Ranking antibody variants against a CbiX/SirB domain protein

The target was a CbiX/SirB N-terminal domain-containing protein from Alloalcanivorax: MRKALLIMAHGSRAEAANEEFKALVDAVAETTREDYAAVLPCFLELARPSLQEALQQLEHQPVDTVYVYPLFFNNGKHVATDIPAQVEEARERHPHLTIELLEYFGTAPGLASLVREHIAGQ

The starting antibody Fv, with its heavy chain (HC) and light chain (LC) each numbered sequentially, was: VH: QVQLVQSGAEVKKPGSSVKVSCKASGGNFKKSEIHWVRQAPGQGLEWMGIIYVGNGKTYYNQRFKGRVTITADESTSTAYMELSSLRSEDTAVYYCARLTWDPELFRPKIVWGQGTLVTVSS VL: DIVMTQTPLSLSVTPGQPASISCRSSQSLLSSDGKSYLHWYLQKPGQSPQLLIYEASNRDSGVPDRFSGSGSGTDFTLKISRVEAEDVGVYYCMQDWKWPLTFGQGTKLEIK

Structure prediction before any mutation:
Amino acid sequence: MRKALLIMAHGSRAEAANEEFKALVDAVAETTREDYAAVLPCFLELARPSLQEALQQLEHQPVDTVYVYPLFFNNGKHVATDIPAQVEEARERHPHLTIELLEYFGTAPGLASLVREHIAGQ
Amino acid sequence: QVQLVQSGAEVKKPGSSVKVSCKASGGNFKKSEIHWVRQAPGQGLEWMGIIYVGNGKTYYNQRFKGRVTITADESTSTAYMELSSLRSEDTAVYYCARLTWDPELFRPKIVWGQGTLVTVSS
Amino acid sequence: DIVMTQTPLSLSVTPGQPASISCRSSQSLLSSDGKSYLHWYLQKPGQSPQLLIYEASNRDSGVPDRFSGSGSGTDFTLKISRVEAEDVGVYYCMQDWKWPLTFGQGTKLEIK
Repeated sequence: MRKALLIMAHGSRAEAANEEFKALVDAVAETTREDYAAVLPCFLELARPSLQEALQQLEHQPVDTVYVYPLFFNNGKHVATDIPAQVEEARERHPHLTIELLEYFGTAPGLASLVREHIAGQ
Repeated sequence: QVQLVQSGAEVKKPGSSVKVSCKASGGNFKKSEIHWVRQAPGQGLEWMGIIYVGNGKTYYNQRFKGRVTITADESTSTAYMELSSLRSEDTAVYYCARLTWDPELFRPKIVWGQGTLVTVSS
Repeated sequence: DIVMTQTPLSLSVTPGQPASISCRSSQSLLSSDGKSYLHWYLQKPGQSPQLLIYEASNRDSGVPDRFSGSGSGTDFTLKISRVEAEDVGVYYCMQDWKWPLTFGQGTKLEIK
């Protein structure tokens, strides 16, 4: 069985910001093509697709496991409460899928090194 | 131009089984959900179950107590619904419906078969 | 199961006049994404059902703008601003928020 990755951002009323995020997700998809049948963006609010809309898009894919990855920096209300609540609703609506919530981006090992390297290259 | 064509009307005795076919033409059959819905004479609509053609997973309305089996054959683009241990109360028109999702417009596309009358009489 | 209750069950309308159909669910259909998972179907005489309104208020492609849906959570309304002869049939609300999917009892619309 196949797996899919949904990368989640907060969403913005500024369309350009949402397009920038979608471009990042496309770049991740290109580098993980052999690991996932699909890699799609979704948004907590303010932009489309929502988590539910992204899951509907996956229903025509031969997947049985979906990972939700919050691209968030901090363990605030969204990471601690809102995203877990959306994932639980998704599990109830999609009993045919295994939906797993991953740790958010801000816990990534090497994040401080990435920041340092990026600053140094400017 | 997606179309769903169902098998013809059937007359069955109590205790027997019926298998209704639903052949899809047009579109990508693997990228669809196939629902089965029935309607007793003069009554409303009752959802029976679903198959996700892409991964073969099914979910059934528990009201039927395991009497319903939904399958799909990708090589013939045909879904099937089998109802066992027939009773007179199972006399109804049985519909298949193909649901897909438009990711650009974020909306459903649904097509219904023409219906199959199954009459259960002693 | 989520019970869907429609009122009225039968409606007789003079052509050109408005019509209104109510649907109430036994549980909230409102998702944390702000959408209500309530849909409206029309079954014309002798035909299969057809989708009119999805997610409470969005018209399906090709549905005339005299049809509108409203409501959120548990209380929903389908309105037809000016009933035409082609609108005759049975209207169903349906929820796909939780399994099993369930329909309202139907509202039969007739022209008088």

Every structure and outcome here came from computational prediction, and none was confirmed by experiment.

The first round combined HC P103G in CDR-H3 with LC K98D in CDR-L3. The starting antibody had no reliably placed complex, so neither original residue had known partners. The pair ranked worse and was dropped. Its placement was also uncertain, leaving no contacts to explain the result.

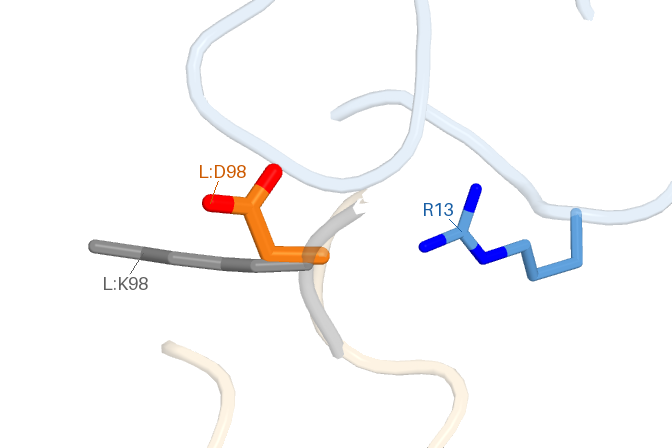
LC K98D is shown with target R13, with the old side chain in gray, the new one in orange and the target in blue. Each close-up shows one of several predicted models, with close polar atoms joined by dashes; the text goes by what most predictions agree on, which may be fewer bonds.

Round two made HC F106G, removing an aromatic ring of unknown contacts from CDR-H3. The mutation was predicted to be deleterious. The binding mode stayed unresolved, although glycine can in general loosen a loop.

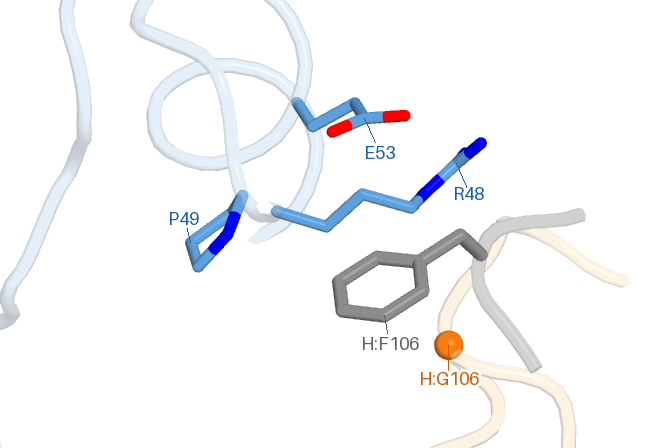
HC F106G is shown with target R48, P49 and E53.

Round three gave the same phenylalanine's place to a long, positive side chain, with HC F106K. Predicted binding was weaker, and there was again no trustworthy geometry to say why.

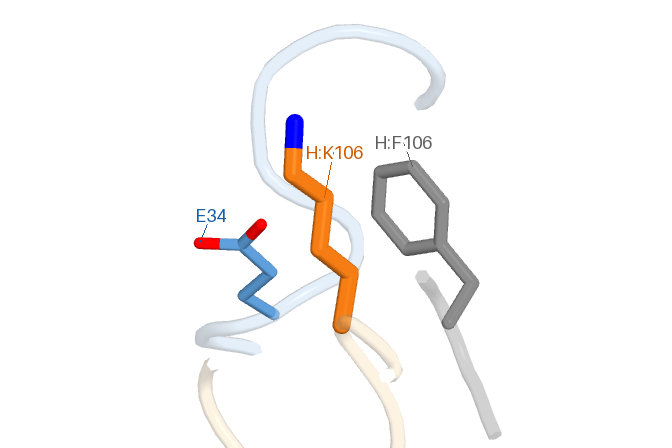
HC F106K is shown with target E34.

Round four moved to CDR-L1, where LC D33S replaced an aspartate of undetermined partners with a small neutral residue. It ranked worse than the parent sequence, and the complex remained too uncertain to interpret.

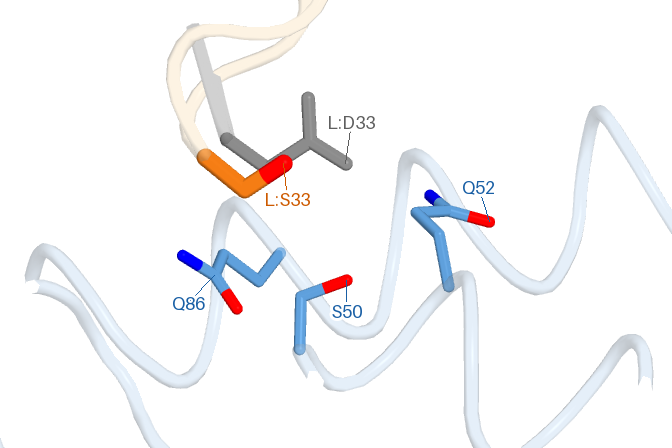
LC D33S is shown with target S50, Q52 and Q86.

Round five paired HC F106D with LC S31R in CDR-L1, putting charges at positions whose contacts could not be assigned. The combination was predicted to be deleterious, with no dependable placement. Every replacement of HC F106 had lost ground, suggesting that the ring was useful, though here the arginine could have been responsible.

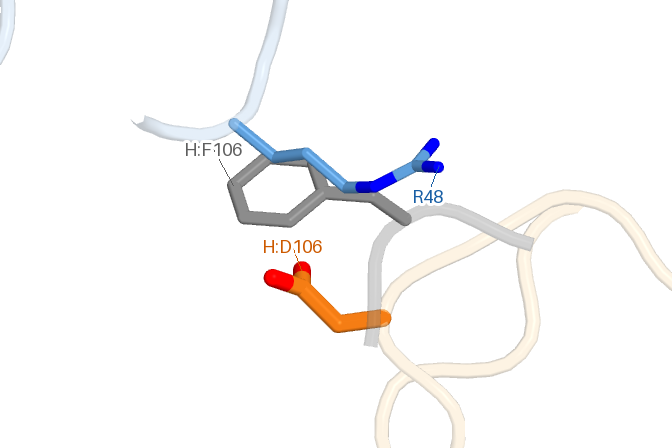
HC F106D is shown with target R48.

Round six tried LC W97K in CDR-L3, exchanging a tryptophan with no established partners for lysine. Predicted binding was weaker, and no clear binding mode emerged to account for it. The starting antibody remained the parent sequence.

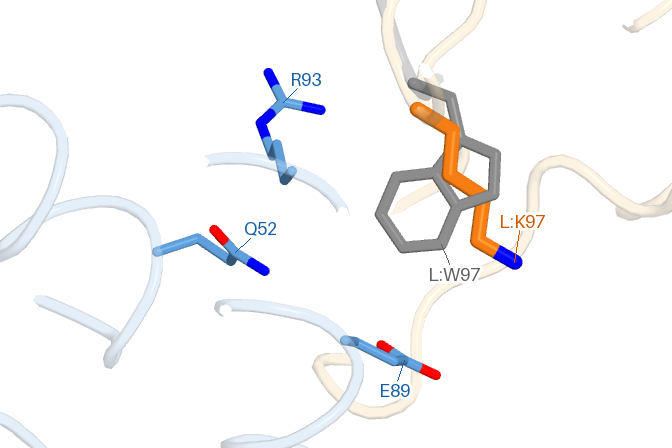
LC W97K is shown with target Q52, E89 and R93.

Round seven tried LC D96E, lengthening a CDR-L3 acid, also without established partners, by one methylene. It ranked far better and became the parent sequence. The antibody now had a defined position, in which the glutamate only grazed Q56 and R93 on the target's helices. Such light contact did not explain so large a gain. Perhaps the longer side chain let CDR-L3 adopt a more suitable shape.

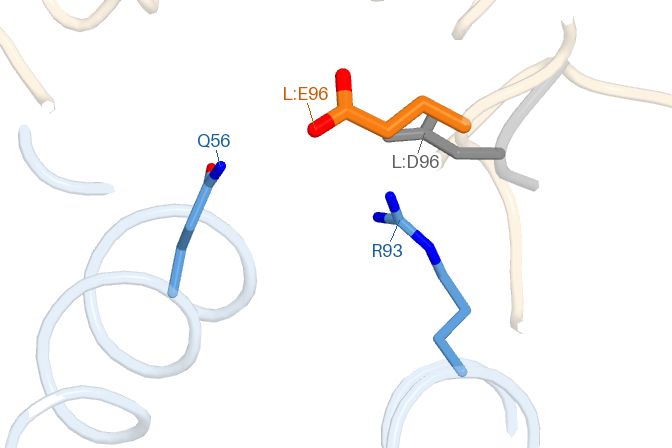
LC D96E is shown with target Q56 and R93.

Round eight made HC E33N in CDR-H1, where the glutamate had rested against target H60 and hydrogen-bonded to it. The modelled interface improved, and the mutation was carried forward. Asparagine still touched H60 but lacked the bond, and the antibody shifted. The backbone of HC K31 now bonded to target H60, while HC Y52 moved from that histidine to target H96. HC N55 traded its bonds to the backbone of target E59 and Q61 for one to that of V63. The shorter, neutral residue probably helped by letting the neighbouring loops settle differently.

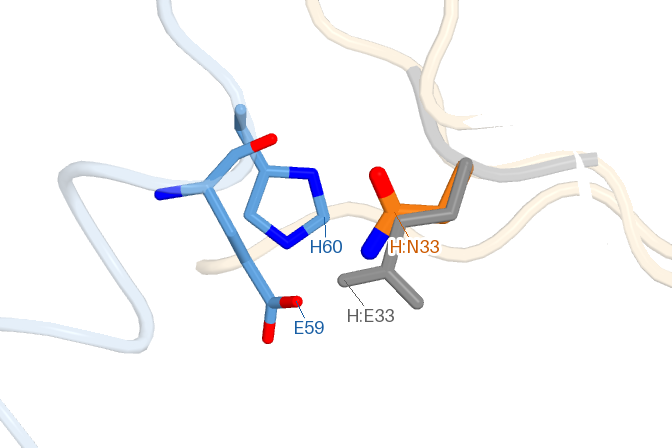
HC E33N is shown with target E59 and H60.

Round nine combined HC Y52R in CDR-H2 with LC Y37F in CDR-L1. The HC tyrosine had lain against target E59 and H96, and the LC tyrosine against target R93. The pair was predicted to be neutral and was not kept. Arginine stayed against target H96, formed a salt bridge with E59 and bonded to the backbone of E59, Q61 and V63, while phenylalanine preserved the R93 contact. However, HC K57 and HC Y59 came away from target H96 and P95, LC W99 lost its bond to the target R93 backbone, and LC D33 approached the like charge of target E53. Gains and losses plausibly cancelled.

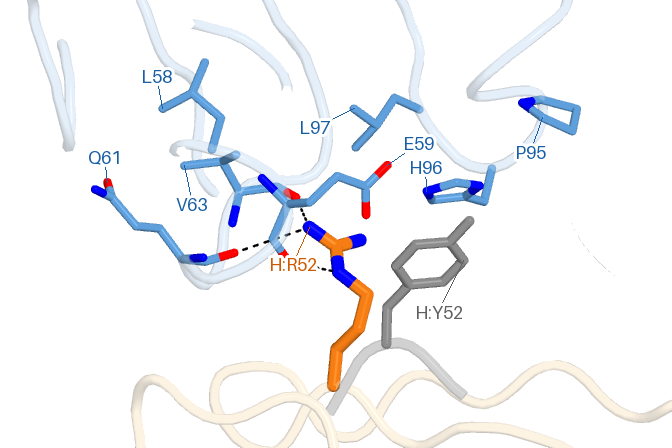
HC Y52R is shown with target E59, Q61, V63 and H96.

Round ten made LC S31Y, at a serine that had hydrogen-bonded to E89 on a target helix. The modelled interface deteriorated sharply. Tyrosine lay against target Q52, E89 and R93 and bonded to the backbone of A90, but the bond to E89 was gone. LC W97 also lost its packing against target E89 and R93, and LC D33 its bond to target S50. The ring seemed to crowd a site better suited to a small hydroxyl side chain.

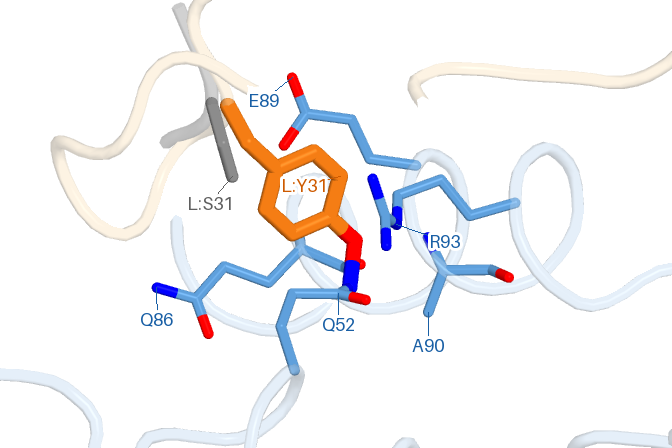
LC S31Y is shown with target Q52, Q86, E89, A90 and R93.

Round eleven joined HC P108T in CDR-H3 to LC W97Y. The proline had made no consistent contact, while the tryptophan had leaned on target E89 and R93. Predicted binding was stronger, and both mutations entered the parent sequence. Threonine reached target H60. Tyrosine kept the tryptophan's packing and added hydrogen bonds to target E89 and, through its backbone, to R93. Elsewhere, HC N55 met target M1 and LC S32 met target Q86, while HC N33, W101 and P103 lost touch with target H60, E53 and Q57, respectively. An aromatic ring bearing a hydroxyl probably suited the glutamate and arginine pair, consistent with lysine's earlier poor showing, but neither mutation was tested alone.

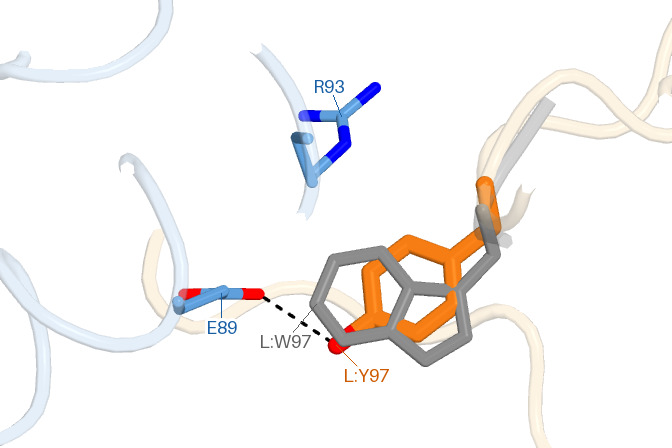
LC W97Y is shown with target E89 and R93.

Round twelve made LC D33Y, where the aspartate had sat against target Q52. The variant ranked far worse. Tyrosine spread across target S50, L51, Q52 and Q86, but LC S31 lost its bond to target E89, LC S32 left target Q86, and HC N55 left target M1. Its bulk may have displaced CDR-L1. Since serine had also ranked worse here, the aspartate's charge or shape may have mattered as well.

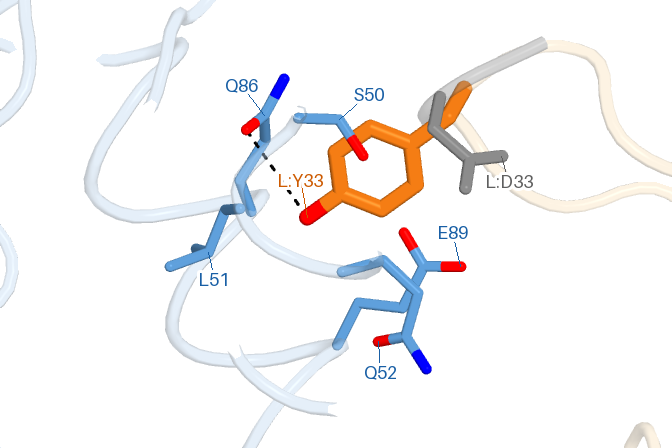
LC D33Y is shown with target S50, L51, Q52, Q86 and E89.

Round thirteen tried HC K30L in CDR-H1, at a lysine that had only brushed P62 in a target loop. Predicted binding was essentially unchanged, and the parent sequence stayed. Leucine found no lasting partner, and the contact between HC N55 and target M1 disappeared. The position was probably too peripheral to matter much.

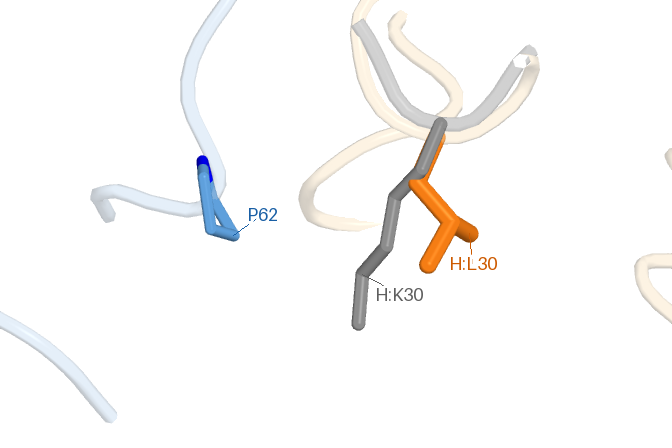
HC K30L is shown with target P62.

Round fourteen made HC L99S in CDR-H3, where leucine had made only glancing contact with target H60. It was predicted to be neutral and was not retained. Both the serine and HC N33 hydrogen-bonded to that histidine, but the HC K31 backbone stopped doing so, and HC N55 left target M1. The histidine appeared to have exchanged partners without net benefit.

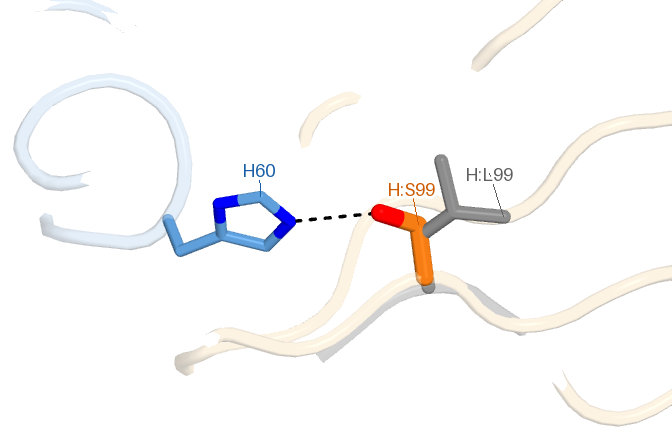
HC L99S is shown with target H60.

Round fifteen combined HC G54L in CDR-H2 with LC W99S in CDR-L3. The glycine had skimmed target Q61 and P62, while the tryptophan had covered target P95 and bonded to the backbone of R93. The pair was predicted to be strongly deleterious. Leucine pressed against Q61 and P62, but serine made no stable contact. HC Y52, K57 and Y59 gained interactions with target H96, whereas HC K31 lost its packing against target H60 and HC N55 its bond to the target V63 backbone. Removing the tryptophan, crowding CDR-H2, or both could have caused the decline.

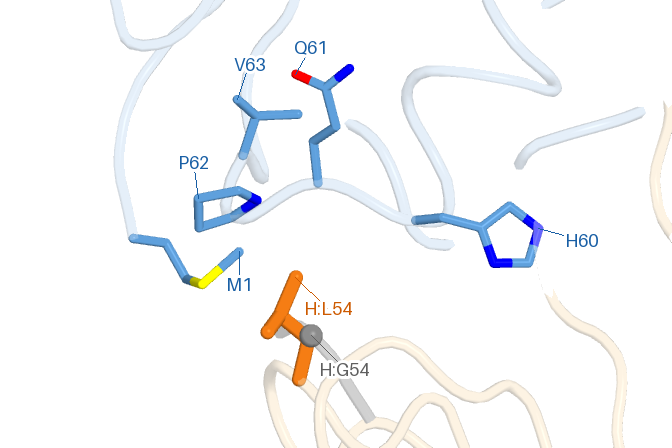
HC G54L is shown with target M1, H60, Q61, P62 and V63.

The best design overall came from round eleven and carried LC D96E, HC E33N, HC P108T and LC W97Y. It ranked far better than the start and had a confidently modelled interface. Its sequence was: VH: QVQLVQSGAEVKKPGSSVKVSCKASGGNFKKSNIHWVRQAPGQGLEWMGIIYVGNGKTYYNQRFKGRVTITADESTSTAYMELSSLRSEDTAVYYCARLTWDPELFRTKIVWGQGTLVTVSS VL: DIVMTQTPLSLSVTPGQPASISCRSSQSLLSSDGKSYLHWYLQKPGQSPQLLIYEASNRDSGVPDRFSGSGSGTDFTLKISRVEAEDVGVYYCMQEYKWPLTFGQGTKLEIK

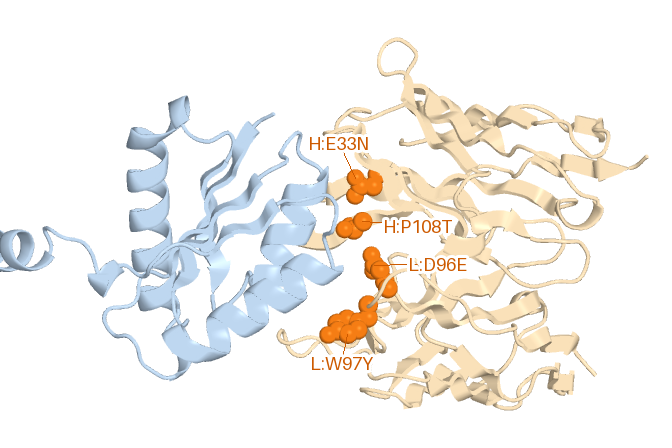
The whole final complex is shown with the target in pale blue, the antibody in pale orange and the side chains that differ from the start as orange spheres.

So what did this target want from a binder? Around target E89 and R93, the predictions favored small hydrogen-bonding residues at LC S31 and S32, and aromatic rings at LC Y37, Y97 and W99, the last also covering target P95. They favored glutamate over aspartate at LC 96, the clearest gain from a single mutation. Nearby, LC D33 lay against target Q52, and LC K35 supplied a positive charge for target E53.

Around target H60, the predictions favored neutral asparagine over glutamate at HC 33, with HC K31, W101 and T108 surrounding the histidine. HC Y52, N55, K57 and Y59 brought packing and hydrogen bonds to the target loops at V63, P95 and H96. HC F106, against target P49, fared best as an aromatic ring.

The predictions argued against bulky residues at LC 31 and LC 33, against giving up the LC D33 acid, and against removing the rings at HC 106 or LC 97. They also disfavored enlarging HC G54 while shrinking LC W99. Across these rounds, new contacts often brought no predicted benefit when they displaced those the neighbouring residues already made.